The binder covered a mostly helical surface of a TPM domain-containing protein from an unclassified Sphingomonas. Alanines, leucines and an isoleucine formed a hydrophobic patch there, bordered by charged side chains and a proline-containing loop.

Target sequence: MTGRVVDTADLLPPDKEALLDRALVQTEQATRSQFVVVTLPTLGGRRIEDVGLDLGRTWKLGRLNVDDGVLLIVAPTERQVRIEVGYGLEGVLRDEEAKAIITDTIIPRIRSGDMPGAILAGSAAIIREINVPGATP

Starting minibinder, 75 residues: MIEIVVEKRRFSLKARLEDGEVTVYYRYKDEEEWRVLFRISRKKYKEFVKMLADDVTSDRELLDYLFLFWFAQRQ

Here is the predicted structure of the unmutated complex.
Amino acid sequence: MTGRVVDTADLLPPDKEALLDRALVQTEQATRSQFVVVTLPTLGGRRIEDVGLDLGRTWKLGRLNVDDGVLLIVAPTERQVRIEVGYGLEGVLRDEEAKAIITDTIIPRIRSGDMPGAILAGSAAIIREINVPGATP
Amino acid sequence: MIEIVVEKRRFSLKARLEDGEVTVYYRYKDEEEWRVLFRISRKKYKEFVKMLADDVTSDRELLDYLFLFWFAQRQ
Repeated sequence: MTGRVVDTADLLPPDKEALLDRALVQTEQATRSQFVVVTLPTLGGRRIEDVGLDLGRTWKLGRLNVDDGVLLIVAPTERQVRIEVGYGLEGVLRDEEAKAIITDTIIPRIRSGDMPGAILAGSAAIIREINVPGATP
Repeated sequence: MIEIVVEKRRFSLKARLEDGEVTVYYRYKDEEEWRVLFRISRKKYKEFVKMLADDVTSDRELLDYLFLFWFAQRQ
């Protein structure tokens, strides 16, 4: 129900973290799709794809509906980012759109040393993609 | 009056800033008609500028951040 932003790497200023968390809660209420942002100080030698799968399974066991969800994962030590898209949203946020967000929005900010901006801009782009009418009638 | 248009796969988005108020529209690719998606009042847009405008680096990012802000301000 709460904790849509899990910033364990402490990358977001508190005011931006709160703003993003409110936006994610409201996006879920408007679309019935969960969007969660997770930052991890390190992947601990694991592949980000496997970490994404484990996180998705953990939230499915809770009260969250991950099949209709999106997970943004940022690992600053490895400088890796992943957008995990649930089956119910694949028609809305397709692989090519998710890749473009990473390539065009998130990665350039990471490369310039703006990790808070990478998370905010990336999250904003995902919110925009999943909230346009006609994407999921 | 300032107007920003971003083309996407199935639709276009438009943000129109007029008299300190922002209106965001959408339009399907095969249609001429723009439909209102949401508005941000003068007062709220001033808050947006204080919190987020310095983070915006392009017209597309402006539209993205307007979505984020609008959702964050909902009840």

The binder's second helix laid Tyr65, Leu68, Phe71 and Ala72 across the patch, which included target Leu19, Ala23, Ala124 and Ile127. Its first helix met target Lys16 and Leu19, and its strands reached the loop around target Pro133.

All structures here were predicted, and every verdict on binding was computed from them rather than measured. Each design was made from and compared with the best so far, called the reference, which was initially the starting sequence.

## Design 1: Phe67→Glu and Arg74→Ser

With Phe67→Glu in the second helix and Arg74→Ser in the following loop, the design was predicted to bind far worse. Phe67 had rested against target Arg128 and Asn131; glutamate formed a salt bridge with the arginine but lost the asparagine. Ser74 still touched target Gln26. The charge pair may have been a poor substitute for an aromatic surface, though neither mutation was isolated.

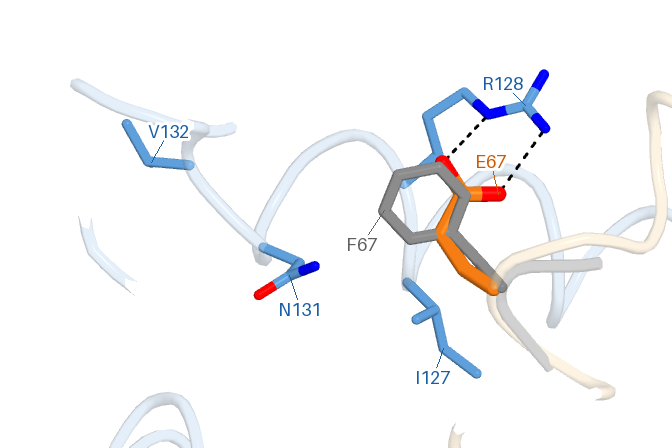
Phe67→Glu beside target Arg128 and Asn131, with the old side chain in gray, the new one in orange and target residues in blue. These views use one predicted model apiece and draw its polar contacts as dashes; only those that persist from model to model count as bonds in the text.

## Design 2: Asp64→Ser and Phe71→Tyr

Asp64→Ser and Phe71→Tyr, both in the second helix, together underperformed badly in silico. Asp64 had paired with target Arg128, while Phe71 had nestled among target Ala23, Thr27, Ala30 and Ile127. The variant could not be placed reliably, so a lost charge or an awkwardly buried hydroxyl remained only possible explanations.

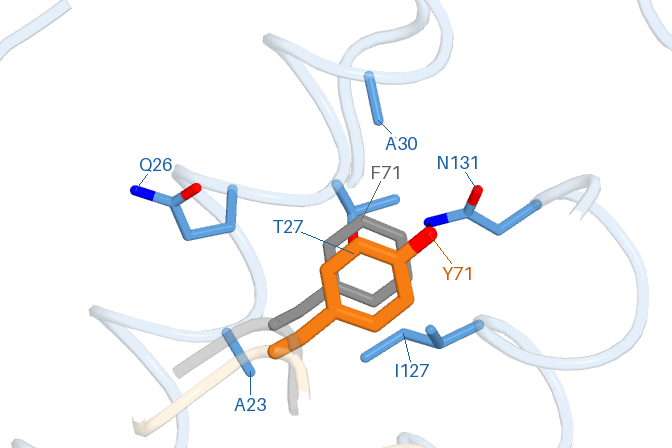
Phe71→Tyr among target Ala23, Thr27, Ala30 and Ile127.

## Design 3: Phe67→Gln

On its own, Phe67→Gln was expected to hurt greatly. It removed the ring that had lain against target Arg128 and Asn131, and the predicted complex was too uncertain to reveal new contacts. Taken with design 1, this suggested a preference for a large nonpolar side chain here.

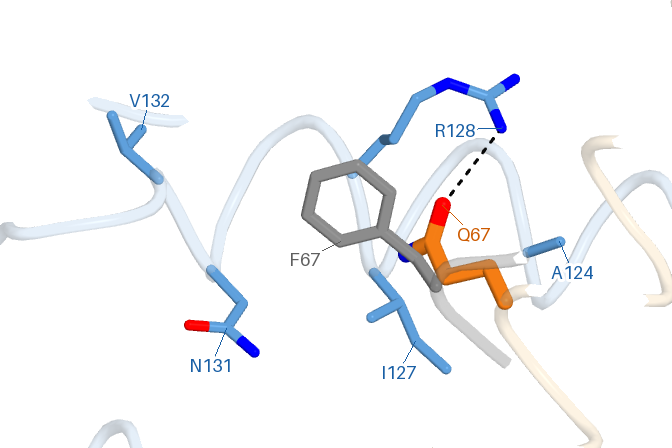
Phe67→Gln near target Ile127, Arg128 and Asn131.

## Design 4: Leu52→Arg

After Leu52→Arg in the first helix, the modelled interface deteriorated sharply. Leucine had touched target Lys16 and Leu19. No dependable arrangement emerged for arginine, but a positive charge would plausibly be unwelcome beside a lysine and a hydrophobic side chain.

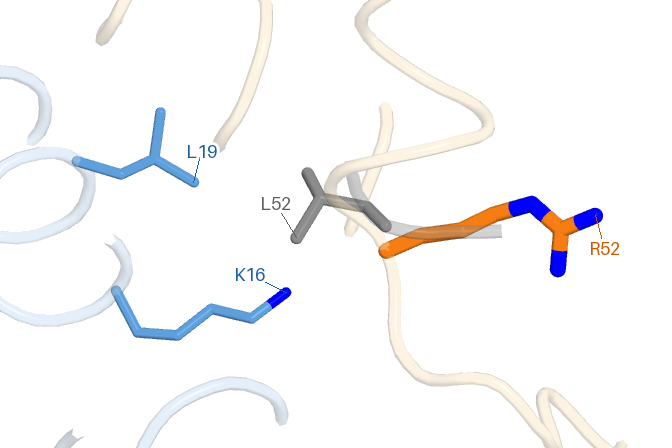
Leu52→Arg beside target Lys16 and Leu19.

## Design 5: Tyr28→Lys

Tyr28→Lys, in the third strand, gave a design predicted to bind much worse. Tyrosine had formed a hydrogen bond to the backbone of target Pro133. Flexible lysine may have supported this region less well than a rigid ring, but the variant's placement was too uncertain to tell.

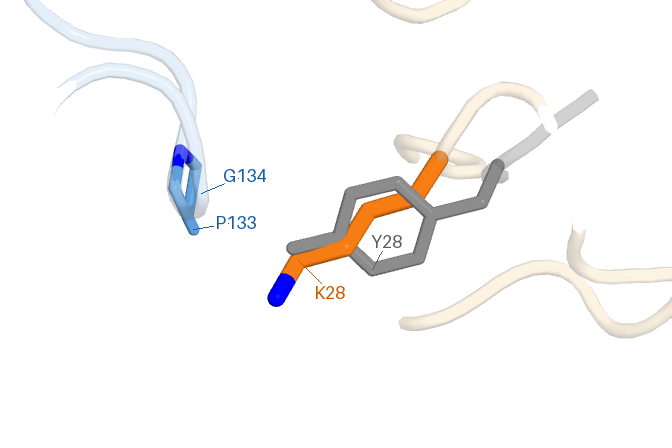
Tyr28→Lys near target Pro133 and Gly134, with the variant laid onto the earlier design's pose.

## Design 6: Tyr26→Trp and Leu37→Trp

With Tyr26→Trp in the third strand and Leu37→Trp in the fourth, the modelled interface improved greatly. Both old residues had touched only Pro133 on the target. Trp26 now also reached target Gly134, and Trp37 spread along target Asn131, Val132 and Pro133. Broad indole rings can cover proline and exposed backbone, which probably suited this loop, although their separate contributions were unknown.

Elsewhere, binder Arg9 gained a hydrogen bond to the backbone of target Gly91, and binder Tyr28 lost its bond to the loop. Both mutations were carried forward in the new reference.

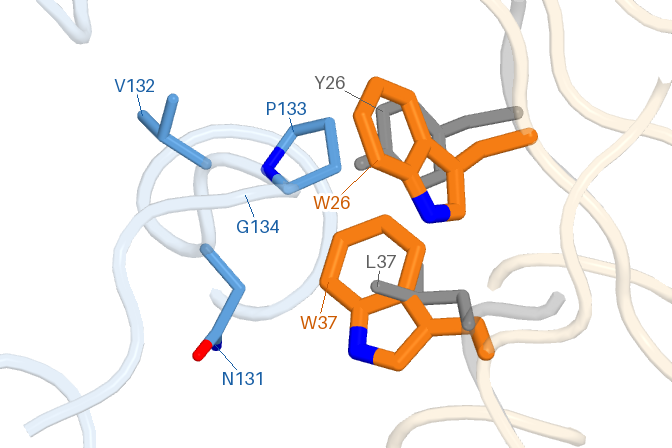
Leu37→Trp and Tyr26→Trp with target Asn131, Val132, Pro133 and Gly134.

## Design 7: Glu61→Asn and Ala72→Val

Glu61→Asn and Ala72→Val, at opposite ends of the second helix, were together expected to hurt severely. Glu61's salt bridge with target Arg109 gave way to hydrogen bonds with target Arg109 and Asp114. Val72 still met target Leu19 and Ala23 but lost the backbone hydrogen bond to target Arg22. The binder also shifted, perhaps through a weaker charge anchor or valine's extra bulk.

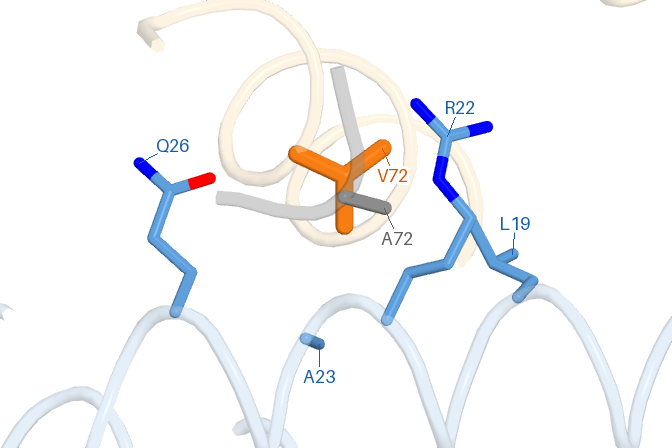
Ala72→Val beside target Leu19, Arg22, Ala23 and Gln26.

## Design 8: Arg60→Glu and Asp64→Ser

The design carrying Arg60→Glu and Asp64→Ser in the second helix underperformed in silico. Glu60 replaced a like-charge encounter with target Arg128 by a salt bridge. Ser64, however, offered that arginine only a hydrogen bond in place of aspartate's salt bridge, and lost touch with target Ala125. The loss at binder position 64 may have outweighed the new pairing.

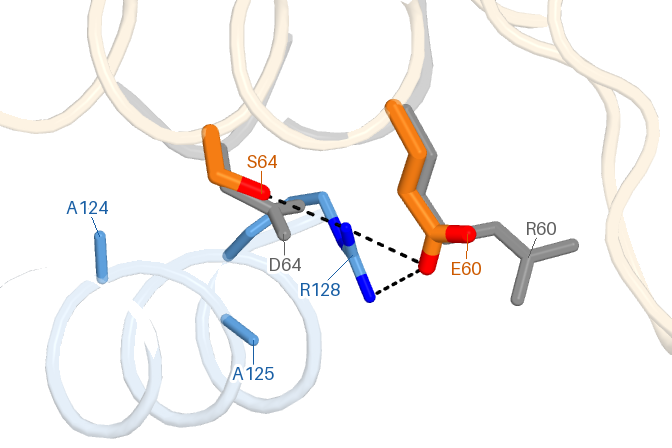
Asp64→Ser and Arg60→Glu with target Ala124, Ala125 and Arg128.

## Design 9: Phe71→Asn

Phe71→Asn alone made the modelled interface deteriorate steeply. The ring had reached target Ala23, Gln26, Thr27, Ala30, Ile127 and Asn131, whereas asparagine reached only Thr27. Binder Tyr65 also lost its packing against target Leu120 and Ala121. A small polar side chain apparently could not fill this largely nonpolar site.

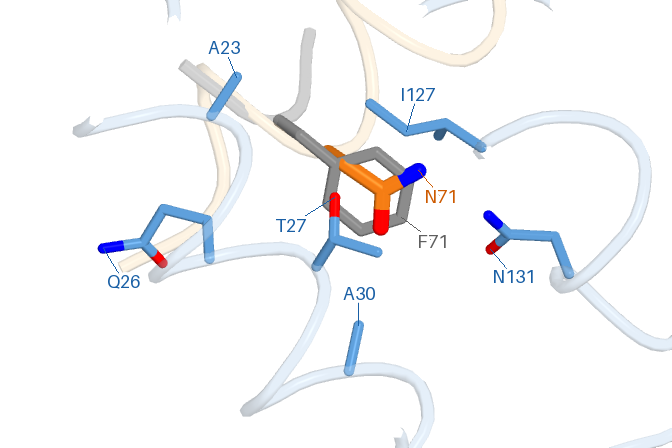
Phe71→Asn among target Ala23, Gln26, Thr27, Ala30, Ile127 and Asn131.

## Design 10: Phe11→Val and Asp64→Ser

Combining Phe11→Val in the second strand with Asp64→Ser gave a design predicted to bind far worse. Phe11 had leaned on target Pro133, and Asp64 on target Ala124, Ala125 and Arg128. Shorter side chains might have weakened both sites, but there was no trustworthy model of the complex to confirm it.

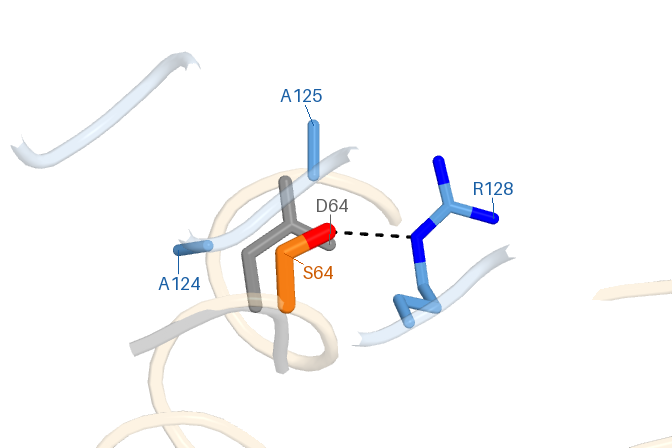
Asp64→Ser near target Ala124, Ala125 and Arg128.

## Design 11: Asp64→Asn

Asp64→Asn, which removed the charge while nearly preserving the shape, was expected to hurt greatly. The salt bridge with target Arg128 and the contacts with target Ala124 and Ala125 disappeared, and asparagine touched target Ala121 instead. This single change suggested that the carboxylate helped seat the helix, consistent with the designs containing Ser64.

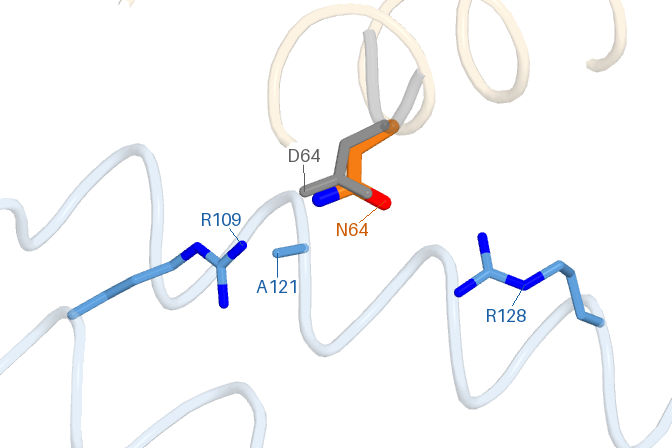
Asp64→Asn with target Arg109, Ala121 and Arg128, the old binder laid onto the new pose.

## Design 12: Glu61→Phe and Leu68→Val

The second-helix pair Glu61→Phe and Leu68→Val underperformed in silico by a wide margin. Phe61 lay against target Arg109 but could not preserve the salt bridge. Val68 kept target Leu19 and Ala124 and gained Leu20, yet no longer reached Ala23 or Ile127. Either the missing charge or the shorter reach could have been responsible.

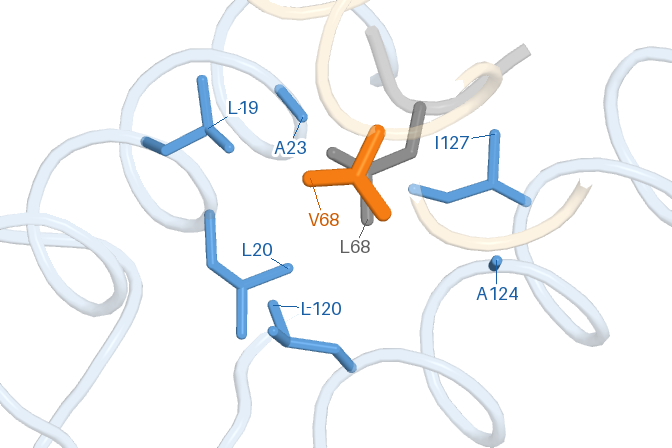
Leu68→Val among target Leu19, Leu20, Ala23, Ala124 and Ile127.

## Design 13: Thr57→Lys

With Thr57→Lys, in the loop between the helices, the design was predicted to bind better. Threonine had only grazed target Arg109, whereas lysine rested against it. Both partners were now positive, so the benefit may have come from lysine's long hydrocarbon stem. The like-charge encounter between binder Arg60 and target Arg128 also disappeared. Lys57 joined the two tryptophans in the new reference.

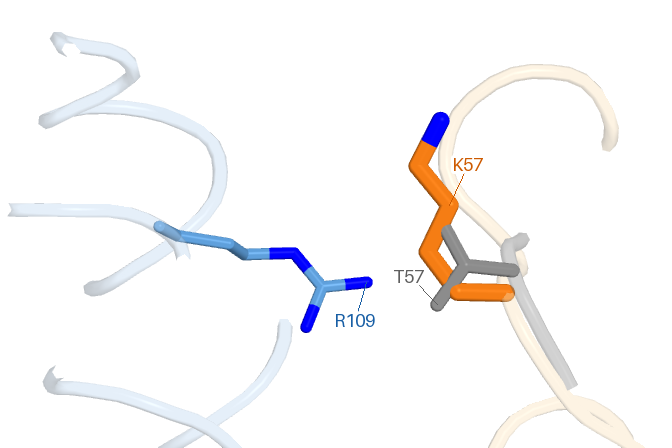
Thr57→Lys beside target Arg109.

## Design 14: Phe11→Ile and Ala72→Arg

When Phe11→Ile and Ala72→Arg were combined, the modelled interface deteriorated severely. In the reference, Phe11 touched target Arg128 and Pro133, while Ala72 sat against target Leu19 and Ala23. The variant had no reliable placement. Arginine may have been too bulky or repelled by target Arg22, and losing the ring could also have mattered.

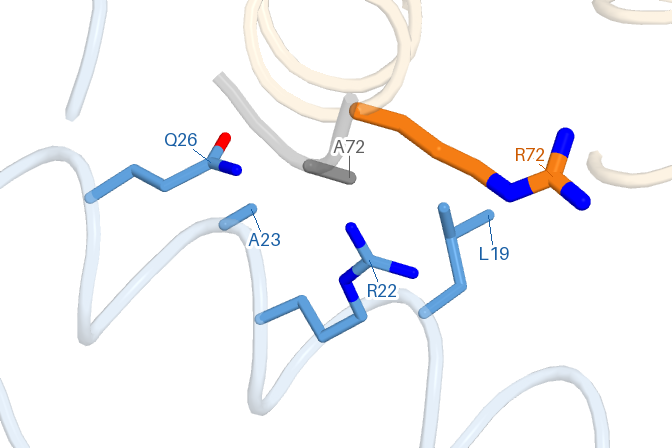
Ala72→Arg near target Leu19, Arg22, Ala23 and Gln26.

## Design 15: Lys8→Arg and Phe67→Gln

The loop mutation Lys8→Arg, together with Phe67→Gln, was expected to hurt substantially. Arg8 reproduced lysine's contacts, including the salt bridge with target Glu129. Gln67 exchanged packing against target Arg128 for a hydrogen bond to target Asn131. Given design 3, glutamine seemed the likelier cause, although Arg8 was not tested alone.

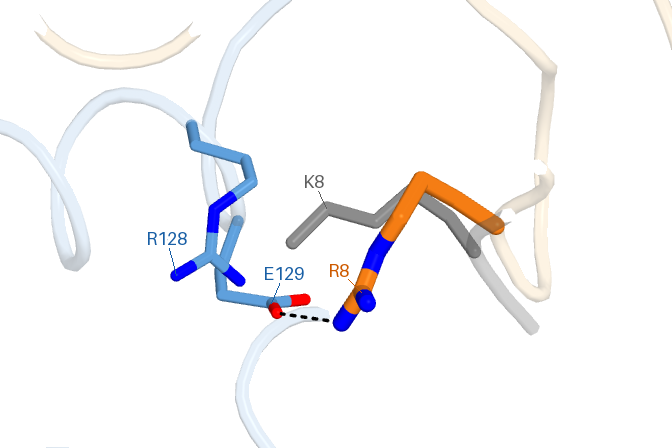
Lys8→Arg beside target Arg128 and Glu129.

## Design 16: Trp26→Tyr and Trp37→Ser

Trp26→Tyr and Trp37→Ser produced a design predicted to bind much worse. Tyr26 retained the contacts with target Pro133 and Gly134. Ser37 merely brushed that glycine, giving up tryptophan's coverage of target Asn131, Val132 and Pro133. This hinted that bulk mattered at binder position 37, without separating the two mutations.

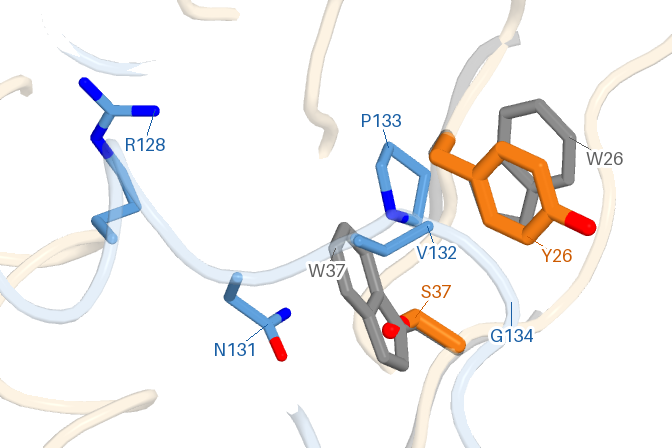
Trp37→Ser and Trp26→Tyr with target Asn131, Val132, Pro133 and Gly134.

## Design 17: Asp64→Ala and Phe67→Gln

Asp64→Ala with Phe67→Gln underperformed heavily in silico. Ala64 kept target Ala124 and Arg128 but lost Ala125, and Gln67 touched target Ile127 instead of Arg128. Asp64 showed no salt bridge in this reference, so a broken pair could not be assumed. Poorer packing around the arginine was a plausible cause.

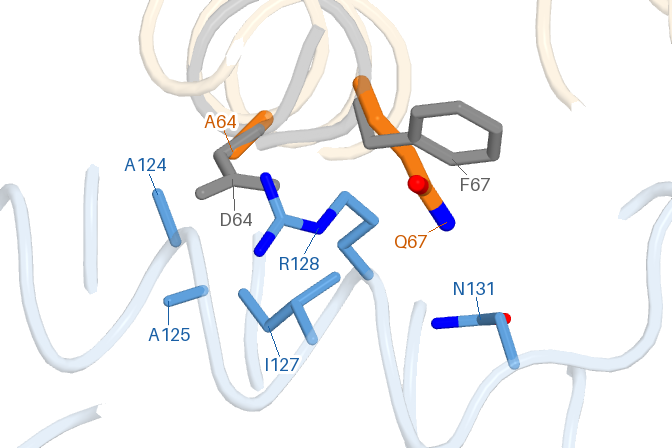
Asp64→Ala and Phe67→Gln near target Ala124, Ala125, Ile127 and Arg128.

## What the predictions favored

The best design overall was design 13, carrying Tyr26→Trp, Leu37→Trp and Thr57→Lys. It was predicted to bind far better than the start, and its interface was modelled with confidence.

Final sequence: MIEIVVEKRRFSLKARLEDGEVTVYWRYKDEEEWRVWFRISRKKYKEFVKMLADDVKSDRELLDYLFLFWFAQRQ

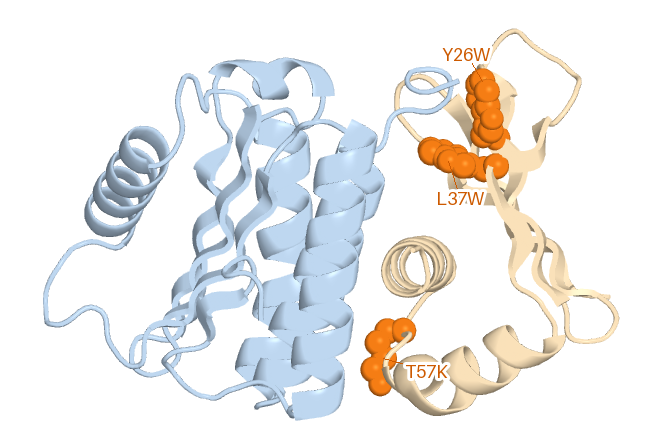
The whole final complex, with the target in pale blue, the binder in pale orange and the side chains that differ from the start as orange spheres.

Over the target's helical patch, the predictions favored hydrophobic side chains of matching size. The clearest cases were binder Phe71, which spanned the surface between target Ala23 and Ile127, and binder Phe67, beside target Arg128. Leucine was preferred to arginine at binder position 52. Binder Leu68 and the small Ala72 also appeared worth keeping, though they were changed only in pairs.

Along the target's Asn131–Gly134 loop, the predictions favored broad aromatic rings, with tryptophans together at binder positions 26 and 37 and, less certainly, Phe11. At the charged rim, they favored binder Asp64 near target Arg128, and the long Lys57, possibly with Glu61, against target Arg109.

The models argued against replacing interface aromatics with small or polar residues, neutralizing binder Asp64, and placing arginine beside target Leu19. New hydrogen bonds and salt bridges did not rescue the designs that gave up these features.